Reshaping a minibinder against a TraR/DksA family regulator

The starting design was a 65-residue minibinder of three helices, with the second and third laid against a largely helical patch of its target, a TraR/DksA family transcriptional regulator from Streptosporangiales. All structures and shifts in binding described here were computed, not measured.

Target sequence: MGVRTTVDTSAARRRLEDMLADLDRSIALLRAAYGGGSDRHPADTVAHLMDVDQAEASLLTLGRQRNAVLAALQRISAGTYGRCVTCSVPVAEGRLEARPDAARCVPCQSRYDRARR

Starting binder sequence: NIEKEVAREFRRYLRKNDPANLAPSIEWIRKKKKELKAGGVSESRIKKILKPLLKILFRVAPAAA

Predicted starting complex, target first:
Amino acid sequence: MGVRTTVDTSAARRRLEDMLADLDRSIALLRAAYGGGSDRHPADTVAHLMDVDQAEASLLTLGRQRNAVLAALQRISAGTYGRCVTCSVPVAEGRLEARPDAARCVPCQSRYDRARR
Amino acid sequence: NIEKEVAREFRRYLRKNDPANLAPSIEWIRKKKKELKAGGVSESRIKKILKPLLKILFRVAPAAA
């Protein structure tokens, strides 16, 4: 009856574009927080040394999310959105609703995350 | 100076790769961090080496509109 999941890629595209804009804003805020206090005051130098691992981790998280959003947008354009990129099984609708950028079903994503170490 | 050498390597990597593609660039930094740790470089020196890399990456990162 309300079967519109495959037809709703335009809604998914809108959500993904909004997520991309939000991620780019978050990266800009991180840039300001990390680089904005980069005047070479001795206290600023020490603070940057203590914060570098945190900035790296935050930027990695944001960058991975950004790449996942871009890849999902590409899958919409290619007509493959909603299928696991590993096993081709349709990704659960609830998973895509919560995570529009999801590339894999839960089992394949768990395997992918473990292999990335 | 190892700081300058690592920064040159990173800029060379960025010339050969899409700088807007943040995740591979950050993974490059993480790999270099692991290499430096394995080579016995102290944590404080590694932070000094990584700091300019993050600044370079922030320069090439997309700006919010």
């Amino acid at each position: 009856m309300g079967v519109r999941t495959t037809v709703d890629t335009s809604a998914a595209r809108r959500r993904l574009e909004d997520m991309l804009a939000d991620l780019d804003r978050s990266i800009a805020l991180l840039r300001a927080a990390y680089g904005g206090g980069s005047d070479r005051h001795p206290a600023d130098t020490v603070a940057h040394l203590m914060d570098v691992d945190q900035a790296e981790a935050s930027l990695l998280t944001l960058g991975r999310q950004r790449n996942a959003v871009l890849a999902a947008l590409q899958r919409i354009s290619a007509g493959t959105y909603g299928r696991c990129v590993t096993c081709s099984v349709p990704v659960a609708e609830g998973r895509l609703e919560a995570r529009p950028d999801a590339a894999r079903c839960v089992p394949c994503q768990s395997r992918y995350d473990r292999a990335r170490r | 100076n190892i700081e300058k050498e690592v920064a040159r390597e990173f800029r060379r990597y960025l010339r050969k790769n899409d700088p807007a593609n943040l995740a591979p660039s950050i993974e490059w930094i993480r790999k270099k961090k692991k290499e430096l740790k394995a080579g016995g470089v102290s944590e404080s020196r590694i932070k000094k080496i990584l700091k300019p890399l993050l600044k370079i990456l922030f320069r090439v990162a997309p700006a919010a509109a």

On the binder's second helix, Ile26 rested on the target's Leu59 and Leu60. Binder Glu27 formed salt bridges with target Arg64 and Arg116, and binder Lys33 with target Asp53 and Glu56. From the third helix, Leu54 met the target's Tyr34 and Glu56, while Phe58 settled among its Leu30, Arg31, Tyr34 and Leu59.

The first step, Ile26Phe/Arg30Tyr/Phe58Asp, gave a variant expected to bind less tightly than the starting design. Binder Ile26 and Arg30 had both leaned on target Leu60, and Phe58 had covered a mostly hydrophobic patch. The variant could not be placed reliably on the target. Burying an aspartate there, or fitting in two new rings, could have been costly, but the effects could not be separated.

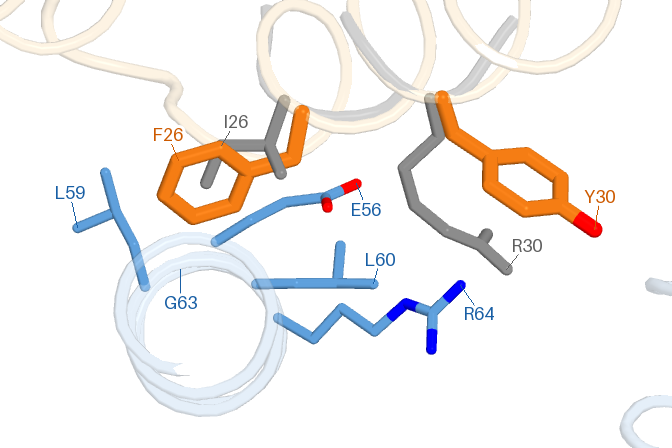
Ile26Phe and Arg30Tyr laid onto the earlier pose near target Glu56, Leu59, Leu60 and Arg64, with old side chains gray, new ones orange and target residues blue. In every panel, a dashed line is a polar contact in that particular model; some don't hold up in repeat predictions, and the text doesn't count them.

With Lys48Trp swapped in, the binder was predicted to bind much like the starting design. Neither side chain at this third-helix position kept a steady hold on the target, so the large ring apparently had little to offer. Some packing elsewhere disappeared, including binder Leu57 on target Leu59, and the change was not kept.

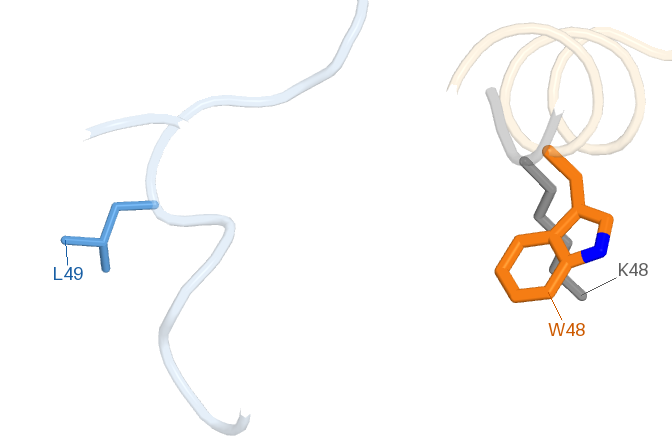
Lys48Trp, shown with target Leu49.

Versus the starting design, Ala23Gln/Arg30Lys/Lys51Gln was predicted to be the weaker binder. Binder Ala23 had sat against target Arg64 and Asn67, Arg30 against target Leu60, and Lys51 had hydrogen-bonded to target His48. No trustworthy pose emerged for the variant. Glutamine may have been too long for the alanine's spot, though either companion change could also have mattered.

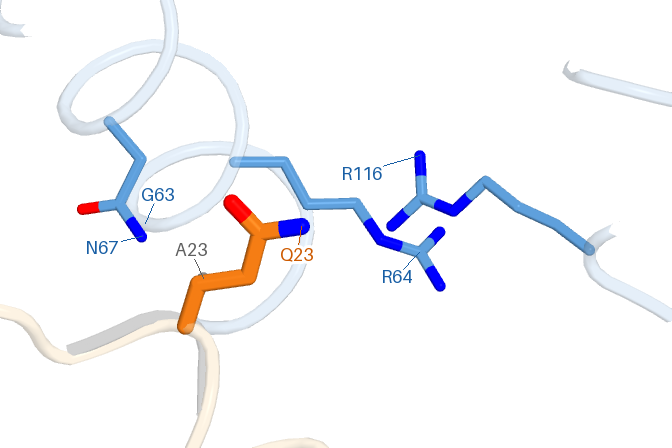
Ala23Gln laid onto the earlier pose beside target Gly63, Arg64, Asn67 and Arg116.

The Leu50Val/Leu54Ile variant was expected to bind far more tightly than the starting design. On the third helix, Leu50 had only grazed target Val52 and Glu56, whereas Val50 packed against that valine. Ile54 kept the leucine's partners, target Tyr34 and Glu56. The second helix gained contacts too, with Leu22 reaching target Ile27 and Ala23 meeting target Gly63. Valine and isoleucine branch close to the backbone, and together they may have let the whole binder seat more snugly. This became the best design so far.

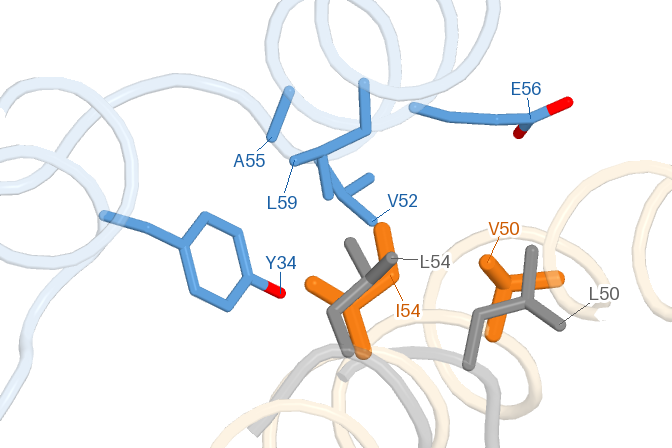
Leu50Val and Leu54Ile with target Tyr34, Val52, Ala55, Glu56 and Leu59.

Adding Ala20Ser/Ala23Phe/Lys55Ile left a far weaker binder in the prediction. Binder Ala20, in a loop, and Lys55, on the third helix, had only brushed target Arg66 and Tyr34 respectively, but Ala23 had been tucked against target Gly63 and Arg64. A glycine lets a neighbouring helix come very close, so crowding by phenylalanine was a plausible cause. With three changes and an uncertain pose, that remained a guess.

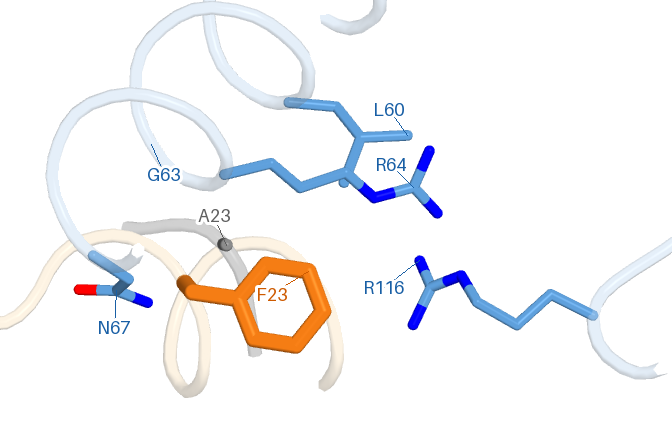
Ala23Phe with target Leu60, Gly63, Arg64 and Asn67.

Against the best design so far, Arg30Leu/Ala61Tyr was modelled as much the weaker binder. Binder Arg30 had lain across target Leu60, while Ala61, in the tail loop, had skimmed target Arg31. The variant found no convincing placement. Leucine lacks arginine's reach and charge, and tyrosine needs much more room than alanine, so either might have been responsible.

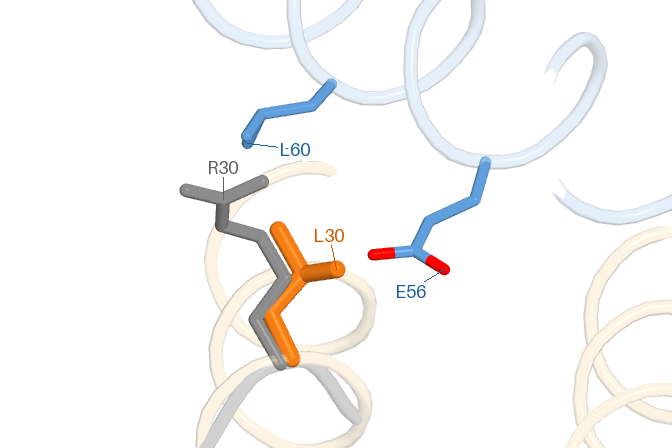
Arg30Leu laid onto the earlier pose next to target Glu56 and Leu60.

The Ile26Leu variant was expected to bind far less tightly than the best design so far. Isoleucine had packed against target Leu59 and Leu60, and with leucine the binder's position became uncertain. The two side chains have the same atoms and differ in where they branch, which suggested that this spot depended on shape as well as on being hydrophobic.

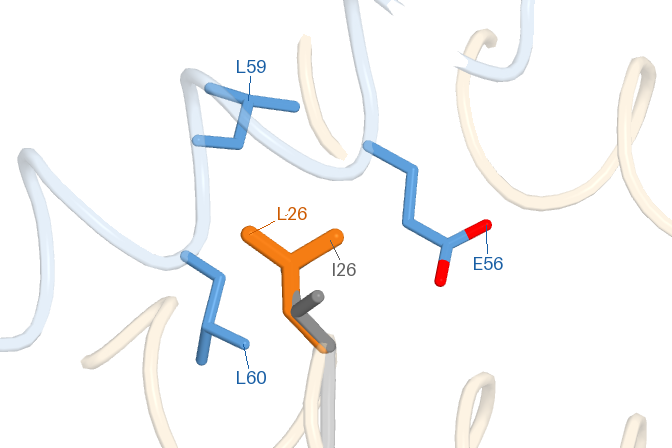
Ile26Leu laid onto the earlier pose with target Glu56, Leu59 and Leu60.

With Lys51Arg swapped in, the design ended up a stronger predicted binder. By this stage, binder Lys51 on the third helix had been making a backbone hydrogen bond to target Tyr34. Arginine preserved it and added packing against target Val52, probably because its longer, flat-ended side chain covered more surface with the same charge. The change was carried forward.

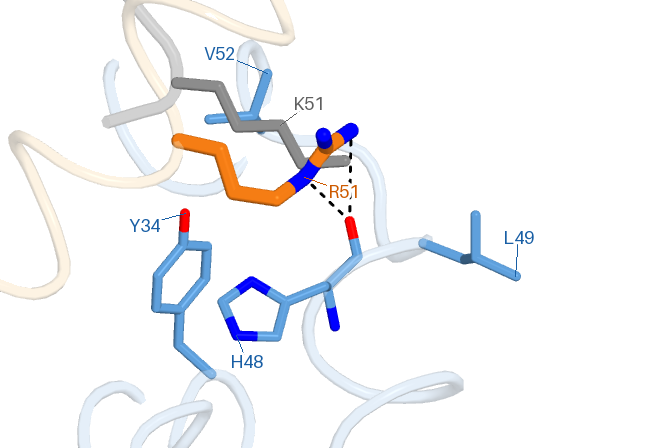
Lys51Arg with target Tyr34, His48, Leu49 and Val52.

Versus that design, Val6Ala/Leu22Ile/Val60Lys was computed to be the stronger binder. On the second helix, Leu22 had touched target Ile27, and Ile22 reached both that residue and target Leu59. Binder positions 6 and 60 had no lasting target contact before or after, and Ala64 eased away from target Asp24. The broader hydrophobic contact was a likely explanation, although Leu22Ile was never tried alone. All three changes joined the best design so far.

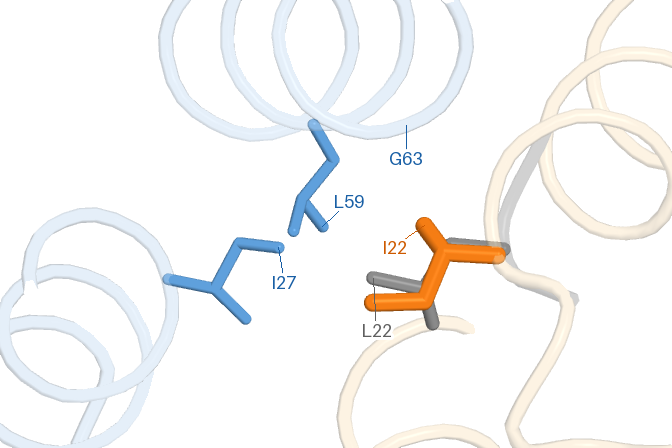
Leu22Ile with target Ile27, Leu59 and Gly63.

The Ile26Met/Lys31Gly/Ala64Leu variant was expected to bind less tightly. Met26 kept the isoleucine's partners, target Glu56, Leu59 and Leu60, and Leu64 in the tail picked up target Ile27. However, binder Arg30 lost its packing and salt bridge with target Glu56 and sat near the like charge of target Arg64. Binder position 31 had no steady contact, though glycine there could have loosened the helix.

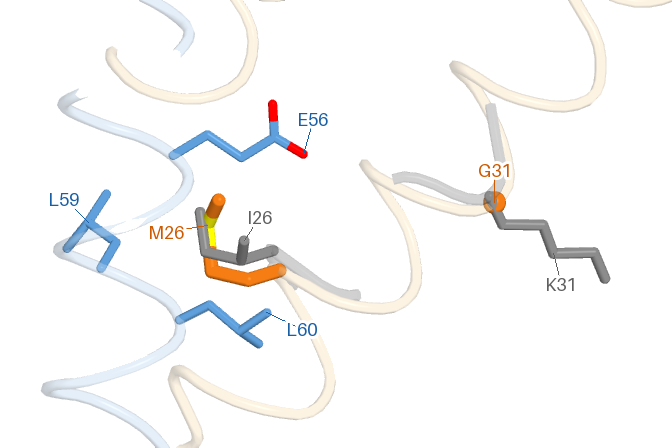
Ile26Met and Lys31Gly with target Glu56, Leu59 and Leu60.

Swapping in Ile26Met/Arg45Glu produced a far weaker predicted binder. Met26 again held the same partners, and binder Arg30 again left target Glu56 and neared target Arg64, this time also losing target Leu60. The repeat suggested that methionine displaced the arginine one helical turn away. Binder position 45 had no steady contact in either form, so its share of the loss was unclear.

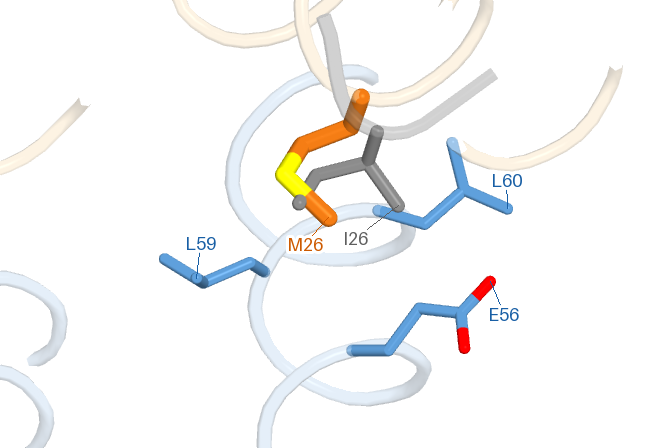
Ile26Met with target Glu56, Leu59 and Leu60.

Compared with the best design so far, Asn21Asp/Ala61Leu/Ala64Leu was predicted to be about as good a binder. All three changes lay in loops. Asp21 retained the hydrogen bond to target Asn67, Leu61 gave up a backbone hydrogen bond to target Arg31, and Leu64 turned a faint touch on target Asp24 into packing with that residue and target Ile27. Gains and losses may have cancelled, or each mattered little. The changes were not kept.

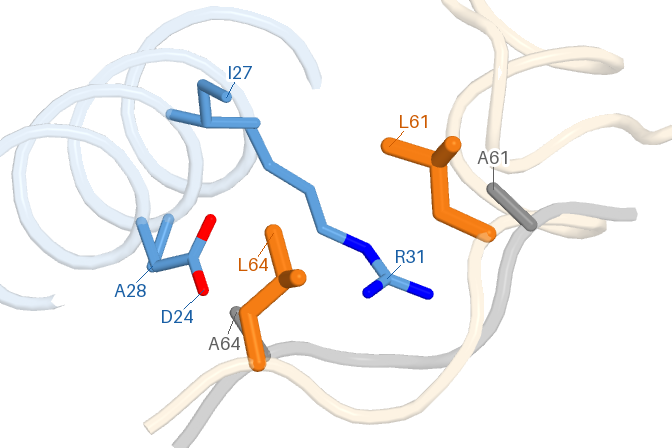
Ala61Leu and Ala64Leu with target Asp24, Ile27, Ala28 and Arg31.

Ala64Leu alone was expected to bind about as well as the best design so far. The leucine reached target Ile27, binder Ile22 added target Gly63, and binder Arg51 hydrogen-bonded to the backbone of target Met50. The contacts did not explain why these additions brought no clear gain, and alanine stayed.

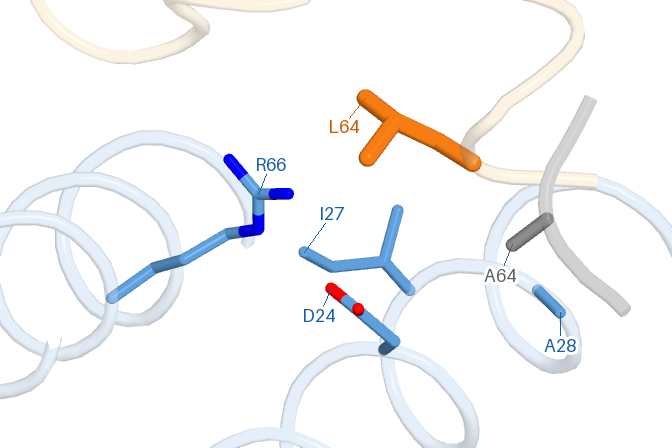
Ala64Leu with target Asp24, Ile27, Ala28 and Arg66.

With Ala61Leu/Ala65Gln swapped in, modelled binding ended up much the same. Leu61 again traded the backbone hydrogen bond for glancing contact with target Ile27 and Arg31, while binder position 65 remained without a steady partner. Elsewhere, binder Phe58 gained target Leu30 and binder Ile22 lost target Ile27, among other shifts that seemed to even out. Neither change was adopted.

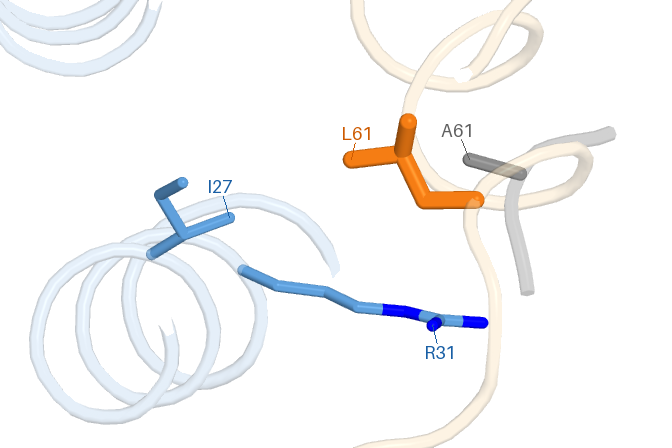
Ala61Leu with target Ile27 and Arg31.

Versus the best design so far, Asn21Asp/Ala65Gln was a roughly equal binder in the prediction. Aspartate has nearly the shape of asparagine and can also accept a hydrogen bond, which probably explained why the link to target Asn67 survived. Binder Gln65 found no lasting contact, and this pair was also set aside.

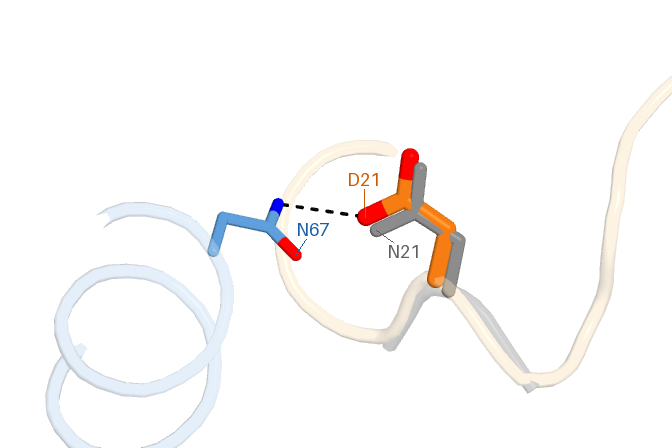
Asn21Asp with target Asn67.

The Lys47Phe variant was expected to bind far less tightly than the best design so far. On the third helix, Lys47 had formed salt bridges with target Asp51 and Asp53 while resting on target Val52. With phenylalanine, no dependable pose remained. A neutral ring cannot pair with those acids, so the lost charge was the likely cause, perhaps compounded by bulk.

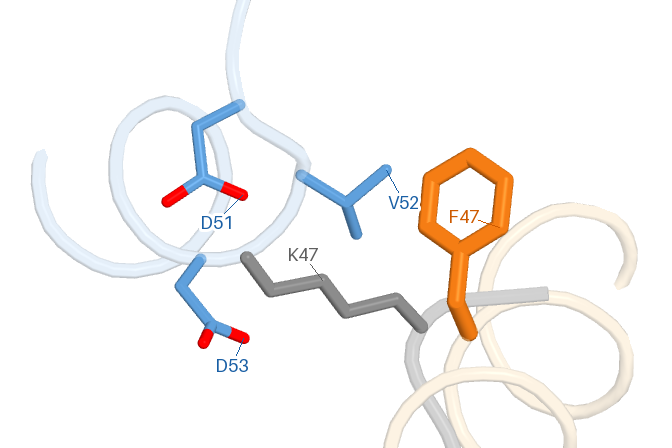
Lys47Phe with target Asp51, Val52 and Asp53.

The best design overall carried Val6Ala/Leu22Ile/Leu50Val/Lys51Arg/Leu54Ile/Val60Lys. It was predicted to bind far more tightly than the starting design, with a confidently modelled interface.

Final binder sequence: NIEKEAAREFRRYLRKNDPANIAPSIEWIRKKKKELKAGGVSESRIKKIVRPLIKILFRKAPAAA

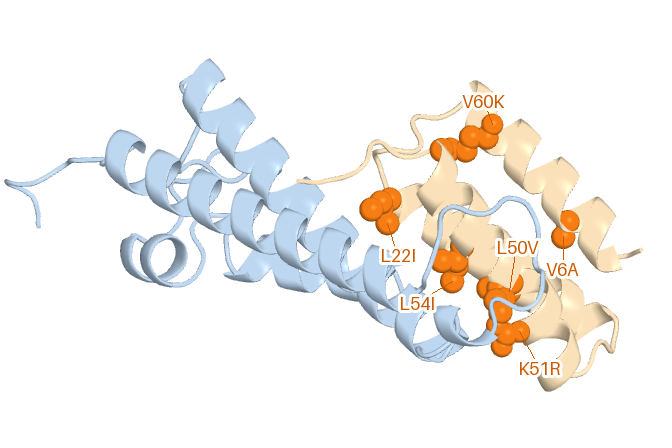
The whole final complex, with the target pale blue, the binder pale orange and side chains that differ from the start as orange spheres.

For this target, the predictions favored a closely fitted hydrophobic centre. That meant binder Ile26 on target Leu59 and Leu60, and the Val50 and Ile54 pair against target Val52 and Tyr34. They also supported Ile22 between target Ile27 and Leu59, a small Ala23 opposite target Gly63, and an aromatic Phe58 by target Tyr34, although those positions were only varied alongside others. Around the centre they favored long, positive side chains: Lys47 at target Asp51 and Asp53, Arg30 at target Glu56, and Arg51 over target Val52. The binder's Glu27 and Lys33 supplied further salt bridges but were never varied.

The predictions argued against leucine or methionine at binder position 26, against replacing Lys47 with a neutral ring and, more tentatively, against bulk at 23, a charge at 58 or disturbing Arg30. Extra leucines in the binder's tail brought no clear predicted benefit.